Reading the interface of a minibinder for SFRICE_003686

Target, SFRICE_003686 from Noctuidae moths: MLQYNGTFVEFLPRGPRSQTSEYLERARGWDGLLVRAAARDYLALRGAARALHACLSPTAHPREVTYQETERSEAVFRSRVLCLPLYTVLLAGDAAAAQLLQLAGDNALPALTHLPFHDPRLHLQMIEVEFTDNAVRNKTTQFLLSKNYTVAASFDSSVMYALNNATIH

Starting binder, 83 residues: MKKEEFFKFLVELYDEFSEELDFDNEELIKLIIIALIEFMEDNGFKFSENFIKYLAKVVKENGKNPEEFLYNLADLIVDDFER

This is the structural model for those sequences.
């Protein structure tokens, strides 16, 4: 039986809520955190689990940026958004022991490198990362392999990594 | 846990999802993989490193066809359990 009452985190620059986290919450009582950098996508999250308008910081420090939504190489809309460190958001959202973390964007790998994988409060069973660049995909995979993850699945635009249970002892 | 109980679980999971008319095939397979990984962790069931490697291959080769994915996953699990 798929677990009840798990924890998910979507930390994505844009896009609608994933079918995965929606199902897990609705059918299995999962709770979680939905983070979007794009203001209109954040606002569309109404009625979801805890929602946050933020972007992913590439460092251990917060910073404010102008987030620009672009379609076909033209600016469509701009907003000011606070970029936050990944671990800070996980702790604040009570999601440092999440079963599923979904990441995307240029800051995903830098943010992962700042996670304290040795901290017992941090336990990310599964990490999915969306990629548009194969070089970044390869670097991210090598980094997570070095942190006791394995590639559980490769999809068209994302890779799912799972914590290797043989070394969790 | 017996492999029969595990396959019954996976089939029930797929049947549960089949009522989602607009659910993407990749999302169905993703949920099956999430369920598999949680089953391994919760029950202390240990798949070999080769099983994990071949699981990623089965997903890559069958990631758009959930029924073929389940069939090939079944073969992989049978091989690992009977070693």
């Amino acid at each position: 039986m798929l677990q009840y009452n798990g924890t998910f985190v979507e930390f994505l620059p844009r896009g609608p809520r994933s079918q995965t986290s929606e199902y897990l919450e609705r059918a299995r009582g999962w709770d979680g955190l939905l983070v979007r950098a794009a203001a209109r996508d954040y606002l569309a999250l109404r009625g979801a689990a805890r929602a946050l308008h933020a972007c992913l910081s590439p460092t251990a420090h917060p910073r404010e940026v102008t987030y620009q939504e672009t379609e076909r190489s033209e600016a469509v809309f701009r907003s000011r958004v606070l970029c936050l460190p990944l671990y800070t958001v996980l702790l604040a959202g009570d999601a440092a022991a999440a079963q599923l973390l979904q990441l995307a964007g240029d800051n995903a790998l830098p943010a992962l490198t700042h996670l304290p994988f040795h901290d017992p409060r941090l336990h990310l069973q599964m990490i999915e990362v969306e990629f548009t660049d194969n070089a970044v995909r390869n670097k991210t995979t090598q980094f997570l392999l070095s942190k006791n993850y394995t590639v559980a699945a490769s999809f068209d635009s994302s890779v799912m990594y799972a914590l290797n249970n043989a070394t969790i002892h | 846990m017996k492999k029969e109980e595990f396959f019954k679980f996976l089939v029930e999971l797929y049947d549960e999802f089949s009522e989602e008319l607009d659910f993407d095939n990749e999302e169905l397979i993703k949920l099956i993989i999430i369920a598999l990984i949680e089953f391994m962790e919760d029950n202390g069931f240990k798949f070999s490193e080769n099983f994990i490697k071949y699981l990623a291959k089965v997903v890559k080769e069958n990631g758009k066809n959930p029924e073929e994915f389940l069939y090939n996953l079944a073969d992989l699990i049978v091989d690992d359990f009977e070693r």

The site combines a helical face of the target (Q19, T20, Y23, L24), strand residues (M126, E128, T150, M160, A162) and loop residues such as L2, W30 and F155. The binder's second helix lies across it, flanked by the first and third. Nothing here is measured in a lab: structures and outcomes alike are computed. Mutated residues always belong to the binder.

Problem: E20, in a loop, forms a salt bridge with target R26. Is E20→D predicted to enhance affinity, reduce it, or be neutral?

Solution: Enhance it, and this variant becomes the current lead. The shorter D20 has no steady target contact, while binder F9 gains target R28 and L13 gains target Y23. The bridge seems dispensable, and the first helix may settle better without it.

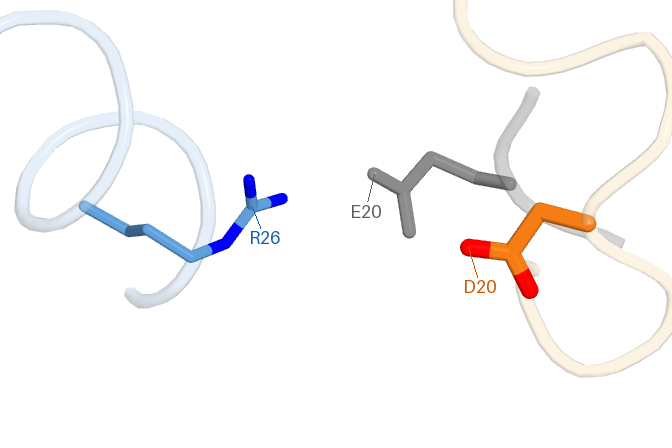
E20→D near target R26, with the old side chain gray, the new one orange and target residues blue. Only one of the repeated predictions is pictured each time, with dashes for its possible hydrogen bonds; the text follows the consensus of the predictions, so the two can differ.

Problem: The backbone of loop residue D22 hydrogen-bonds to target Q19. Does D22→K make the binder stick better?

Solution: No, predicted binding is far worse. K22 only grazes Q19, and the first helix loses its newly gained contacts. Reversing the charge may unsettle the loop.

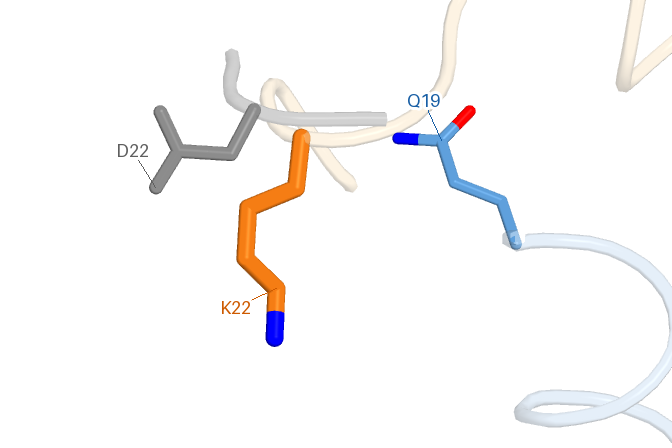
D22→K beside target Q19.

Problem: Neither D42 in the second helix nor V58 in the third steadily touches the target. What is the verdict on D42→R/V58→L: tighter, looser or the same?

Solution: Looser, in the prediction. R42 hydrogen-bonds to the backbone of target M1 and L58 stays out of contact, while binder F9 loses target L2 and R28. Neither mutation can be blamed separately.

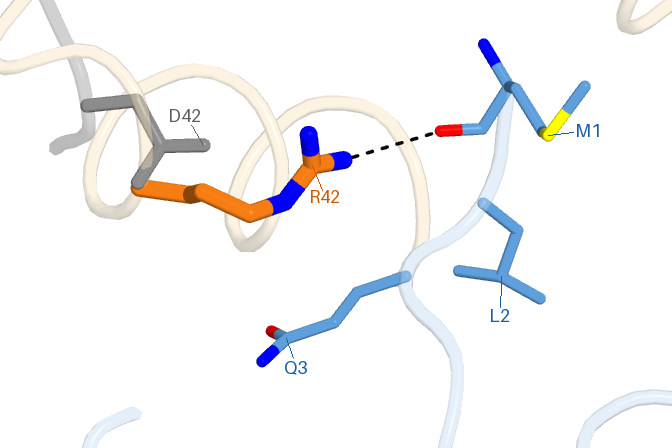
D42→R near target M1, L2 and Q3, with the old binder laid onto the new pose.

Problem: I29, in the second helix, rests against target F155. Does I29→N improve binding?

Solution: No, it is predicted to be far worse, and the complex cannot be modelled reliably. A polar amide is probably a poor substitute for hydrocarbon against an aromatic ring.

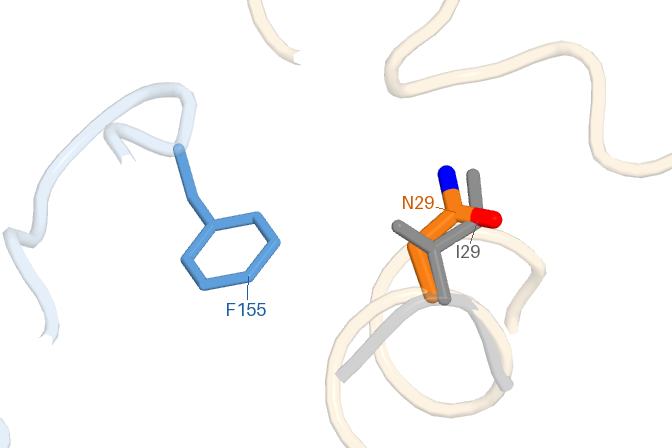
I29→N beside target F155.

Problem: I34, midway along that helix, touches target L2, M126 and M160. Is the binder worse than the current lead after I34→W?

Solution: Yes, its modelled binding is much worse. W34 reaches more of the target, including L24, W30, Q99 and L100, but loses M160, and binder E27 stops packing against target Q19. The bulky ring likely pushes the helix out of place.

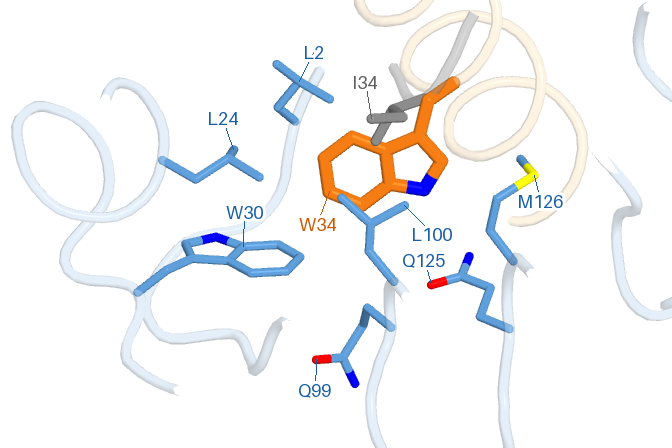
I34→W among target L2, L24, W30, L100 and M126.

Problem: Binder M1 touches the target's own M1, and loop residue K46 has no steady partner. Does M1→L/K46→R bind more tightly than the current lead?

Solution: No, predicted binding is far weaker. Both mutations are conservative, yet no dependable pose emerges, so there are no contacts to explain the drop.

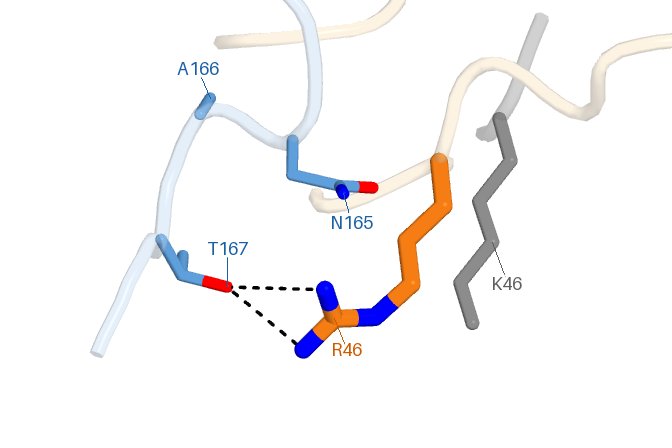
K46→R near target N165, A166 and T167.

Problem: Loop residue F47 lies against target T150 and A162, and I52 in the third helix against T150. Is F47→I/I52→L affinity-enhancing, affinity-reducing or neutral?

Solution: Strongly enhancing, by prediction, and it becomes the current lead, retaining D20. I47 makes a backbone-to-backbone hydrogen bond with target N165, and L52 covers both T150 and A162. Removing the ring may let the loop approach while leucine takes over its packing, though the credit belongs to the pair.

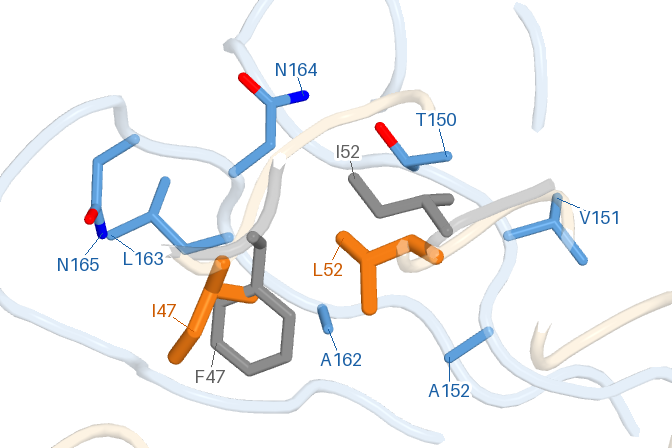
F47→I/I52→L near target T150, A162 and N165, with the old binder laid onto the new pose.

Problem: D22 still bonds to target Q19, and I33 in the second helix touches target M160. Would D22→K/I33→V help the binder stick?

Solution: No, computed binding is worse. K22 keeps the backbone bond this time, but neighboring D24 loses its own to Q19, and the smaller V33 hardly reaches target A153 and M160. Thinner packing may contribute, although D22→K already does badly alone.

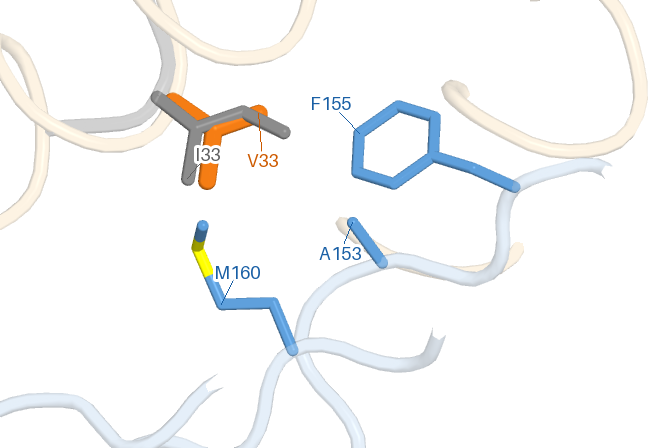
I33→V near target A153, F155 and M160.

Problem: Loop residue F23 leans on target Q19. Does F23→L give tighter, looser or the same binding?

Solution: Looser, as modelled. L23 still touches Q19, but binder D24 loses its backbone bond there and L13 leaves target Y23. The aromatic ring may help hold the loop in shape.

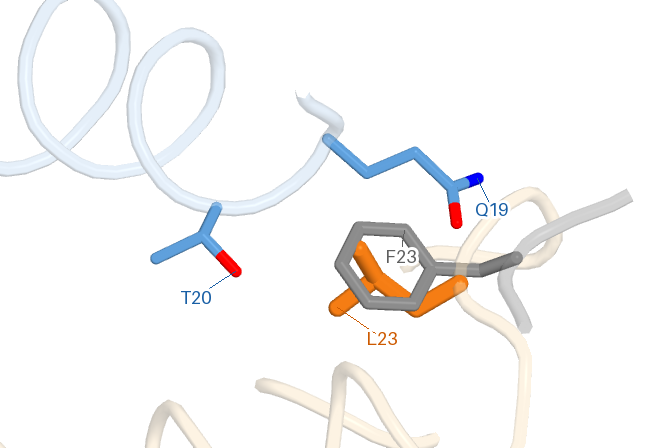
F23→L beside target Q19 and T20.

Problem: F7 in the first helix has no steady target contact, while I37 in the second touches target Q125 and M126. Does F7→T/I37→V improve binding?

Solution: No, it is predicted to make binding far worse. V37 keeps M126 and trades Q125 for A162, and binder I47 loses its bond to target N165. T7 makes no contact, but losing phenylalanine could weaken the binder's own core. Either mutation may be responsible.

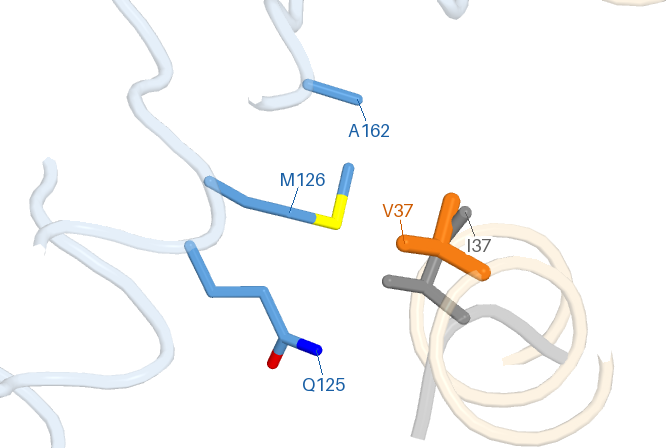
I37→V near target Q125, M126 and A162.

Problem: F23 touches target Q19, and E38 in the second helix touches target L2 and W30. Does F23→Q/E38→L leave the binder worse than the current lead?

Solution: Yes, it is expected to bind worse. Q23 has no steady contact, while L38 meets target W30, Q99 and M126. The result with F23→L makes the missing ring a plausible cause, without clearing L38.

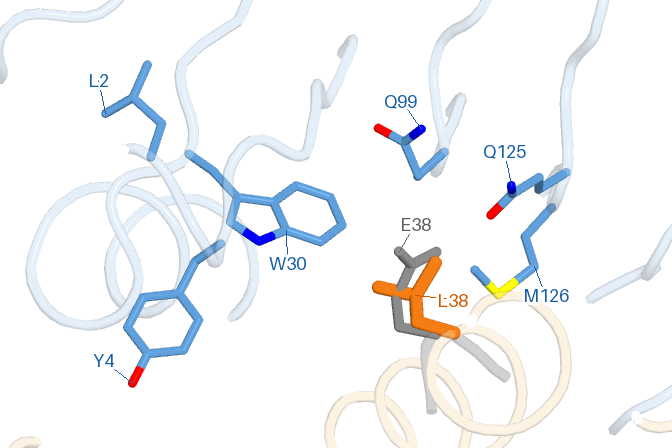
E38→L among target L2, W30, Q99 and M126.

Problem: In the current lead, I29 still contacts target F155. On this background, does I29→N bind more tightly?

Solution: No, predicted binding is weaker. N29 makes no steady contact, and binder D22 and D24 both lose their backbone bonds to target Q19. Again, F155 appears to prefer a nonpolar neighbor.

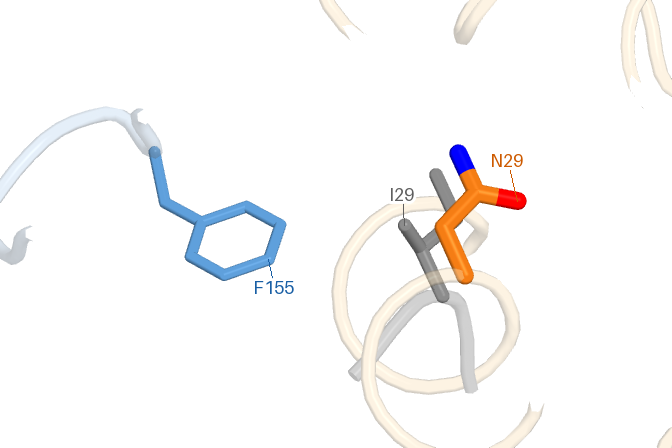
I29→N next to target F155.

Problem: E38 touches target L2 and W30, and K46 now touches target A166. Does E38→V/K46→A enhance affinity, reduce it, or prove neutral?

Solution: It is about neutral in the prediction, so the current lead stays. V38 contacts target W30 and Q99, and A46 only brushes A166 and its neighbors. Neither charge seems essential, though opposing effects could cancel.

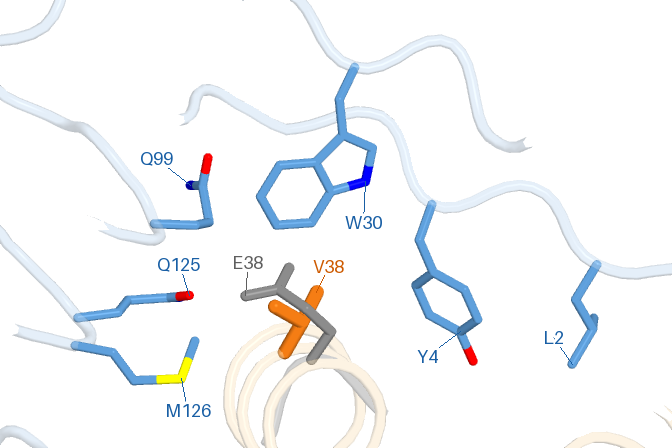
E38→V near target L2, W30 and Q99.

Problem: E26 in the second helix touches target F155, near D156, and loop residue S48 skims target N164 and N165. Does E26→R/S48→Y make the binder stick better?

Solution: No, modelled binding is far worse. R26 keeps F155 but forms no salt bridge with D156, Y48 gains little contact, and binder K46 loses target A166. These small shifts do not explain so large a drop.

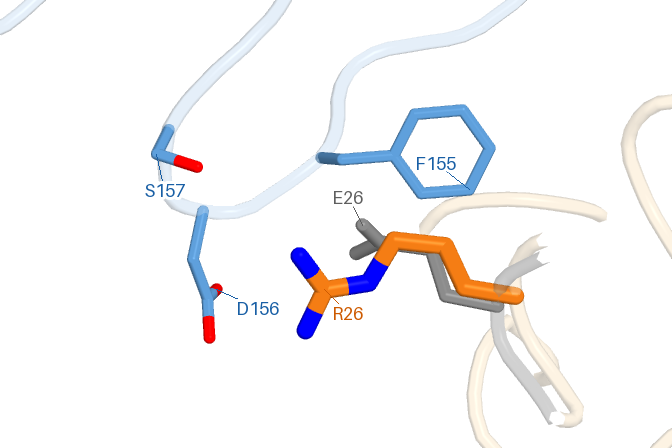
E26→R near target F155, D156 and S157.

Problem: E16, in the first helix, only just reaches target Y23. Is binding tighter, looser or the same with E16→P?

Solution: Much looser, by prediction. P16 has no steady contact, binder L13 loses target Y23, and E27 loses its bond to the backbone of target T20. Proline cannot donate a backbone hydrogen bond and probably distorts the helix.

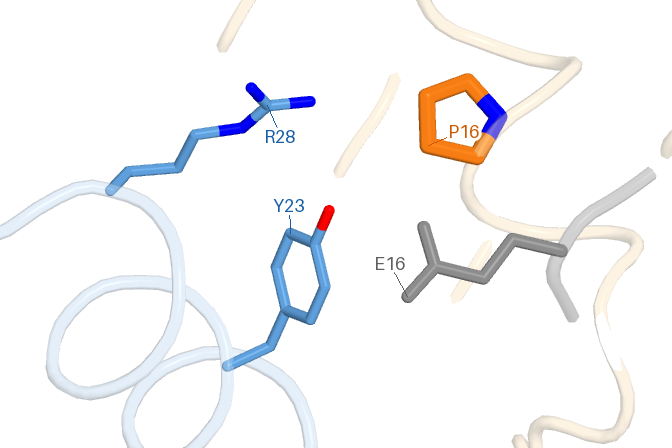
E16→P near target Y23 and R28.

The best design carries E20→D/F47→I/I52→L. Its interface is modelled with confidence, and it is predicted to bind far better than the start.

Final binder: MKKEEFFKFLVELYDEFSEDLDFDNEELIKLIIIALIEFMEDNGFKISENFLKYLAKVVKENGKNPEEFLYNLADLIVDDFER

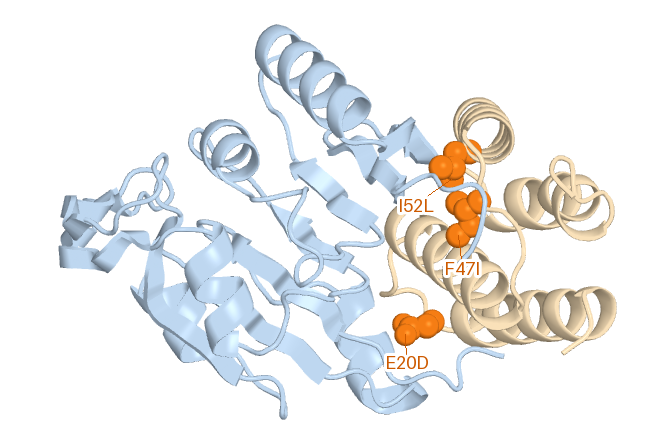
The final complex, target pale blue and binder pale orange, with side chains that differ from the start as orange spheres.

The predictions favor a nonpolar face on the binder's second helix: I29 against target F155, I33 against M160, I34 against W30 and M126, and I37 against Q125 and M126. Polar anchors accompany it, with binder E27 bonding to target T20, K30 pairing with E128 and K64 with D156, though these are never varied.

On one flank, the models favor binder D22 and an aromatic F23 beside target Q19, with L13 and F17 on target Y23 and the shorter acid at position 20. On the other, they favor aliphatic I47 and L52 together, bonding through the backbone to target N165 and covering T150 and A162. Binder positions 38 and 46 appear tolerant of small nonpolar residues.

The predictions argue against asparagine at binder position 29, tryptophan at 34, lysine at 22, proline at 16 and removing the ring at 23, and less certainly against shortening I33 or I37. An extra contact or salt bridge does not by itself mean better predicted binding.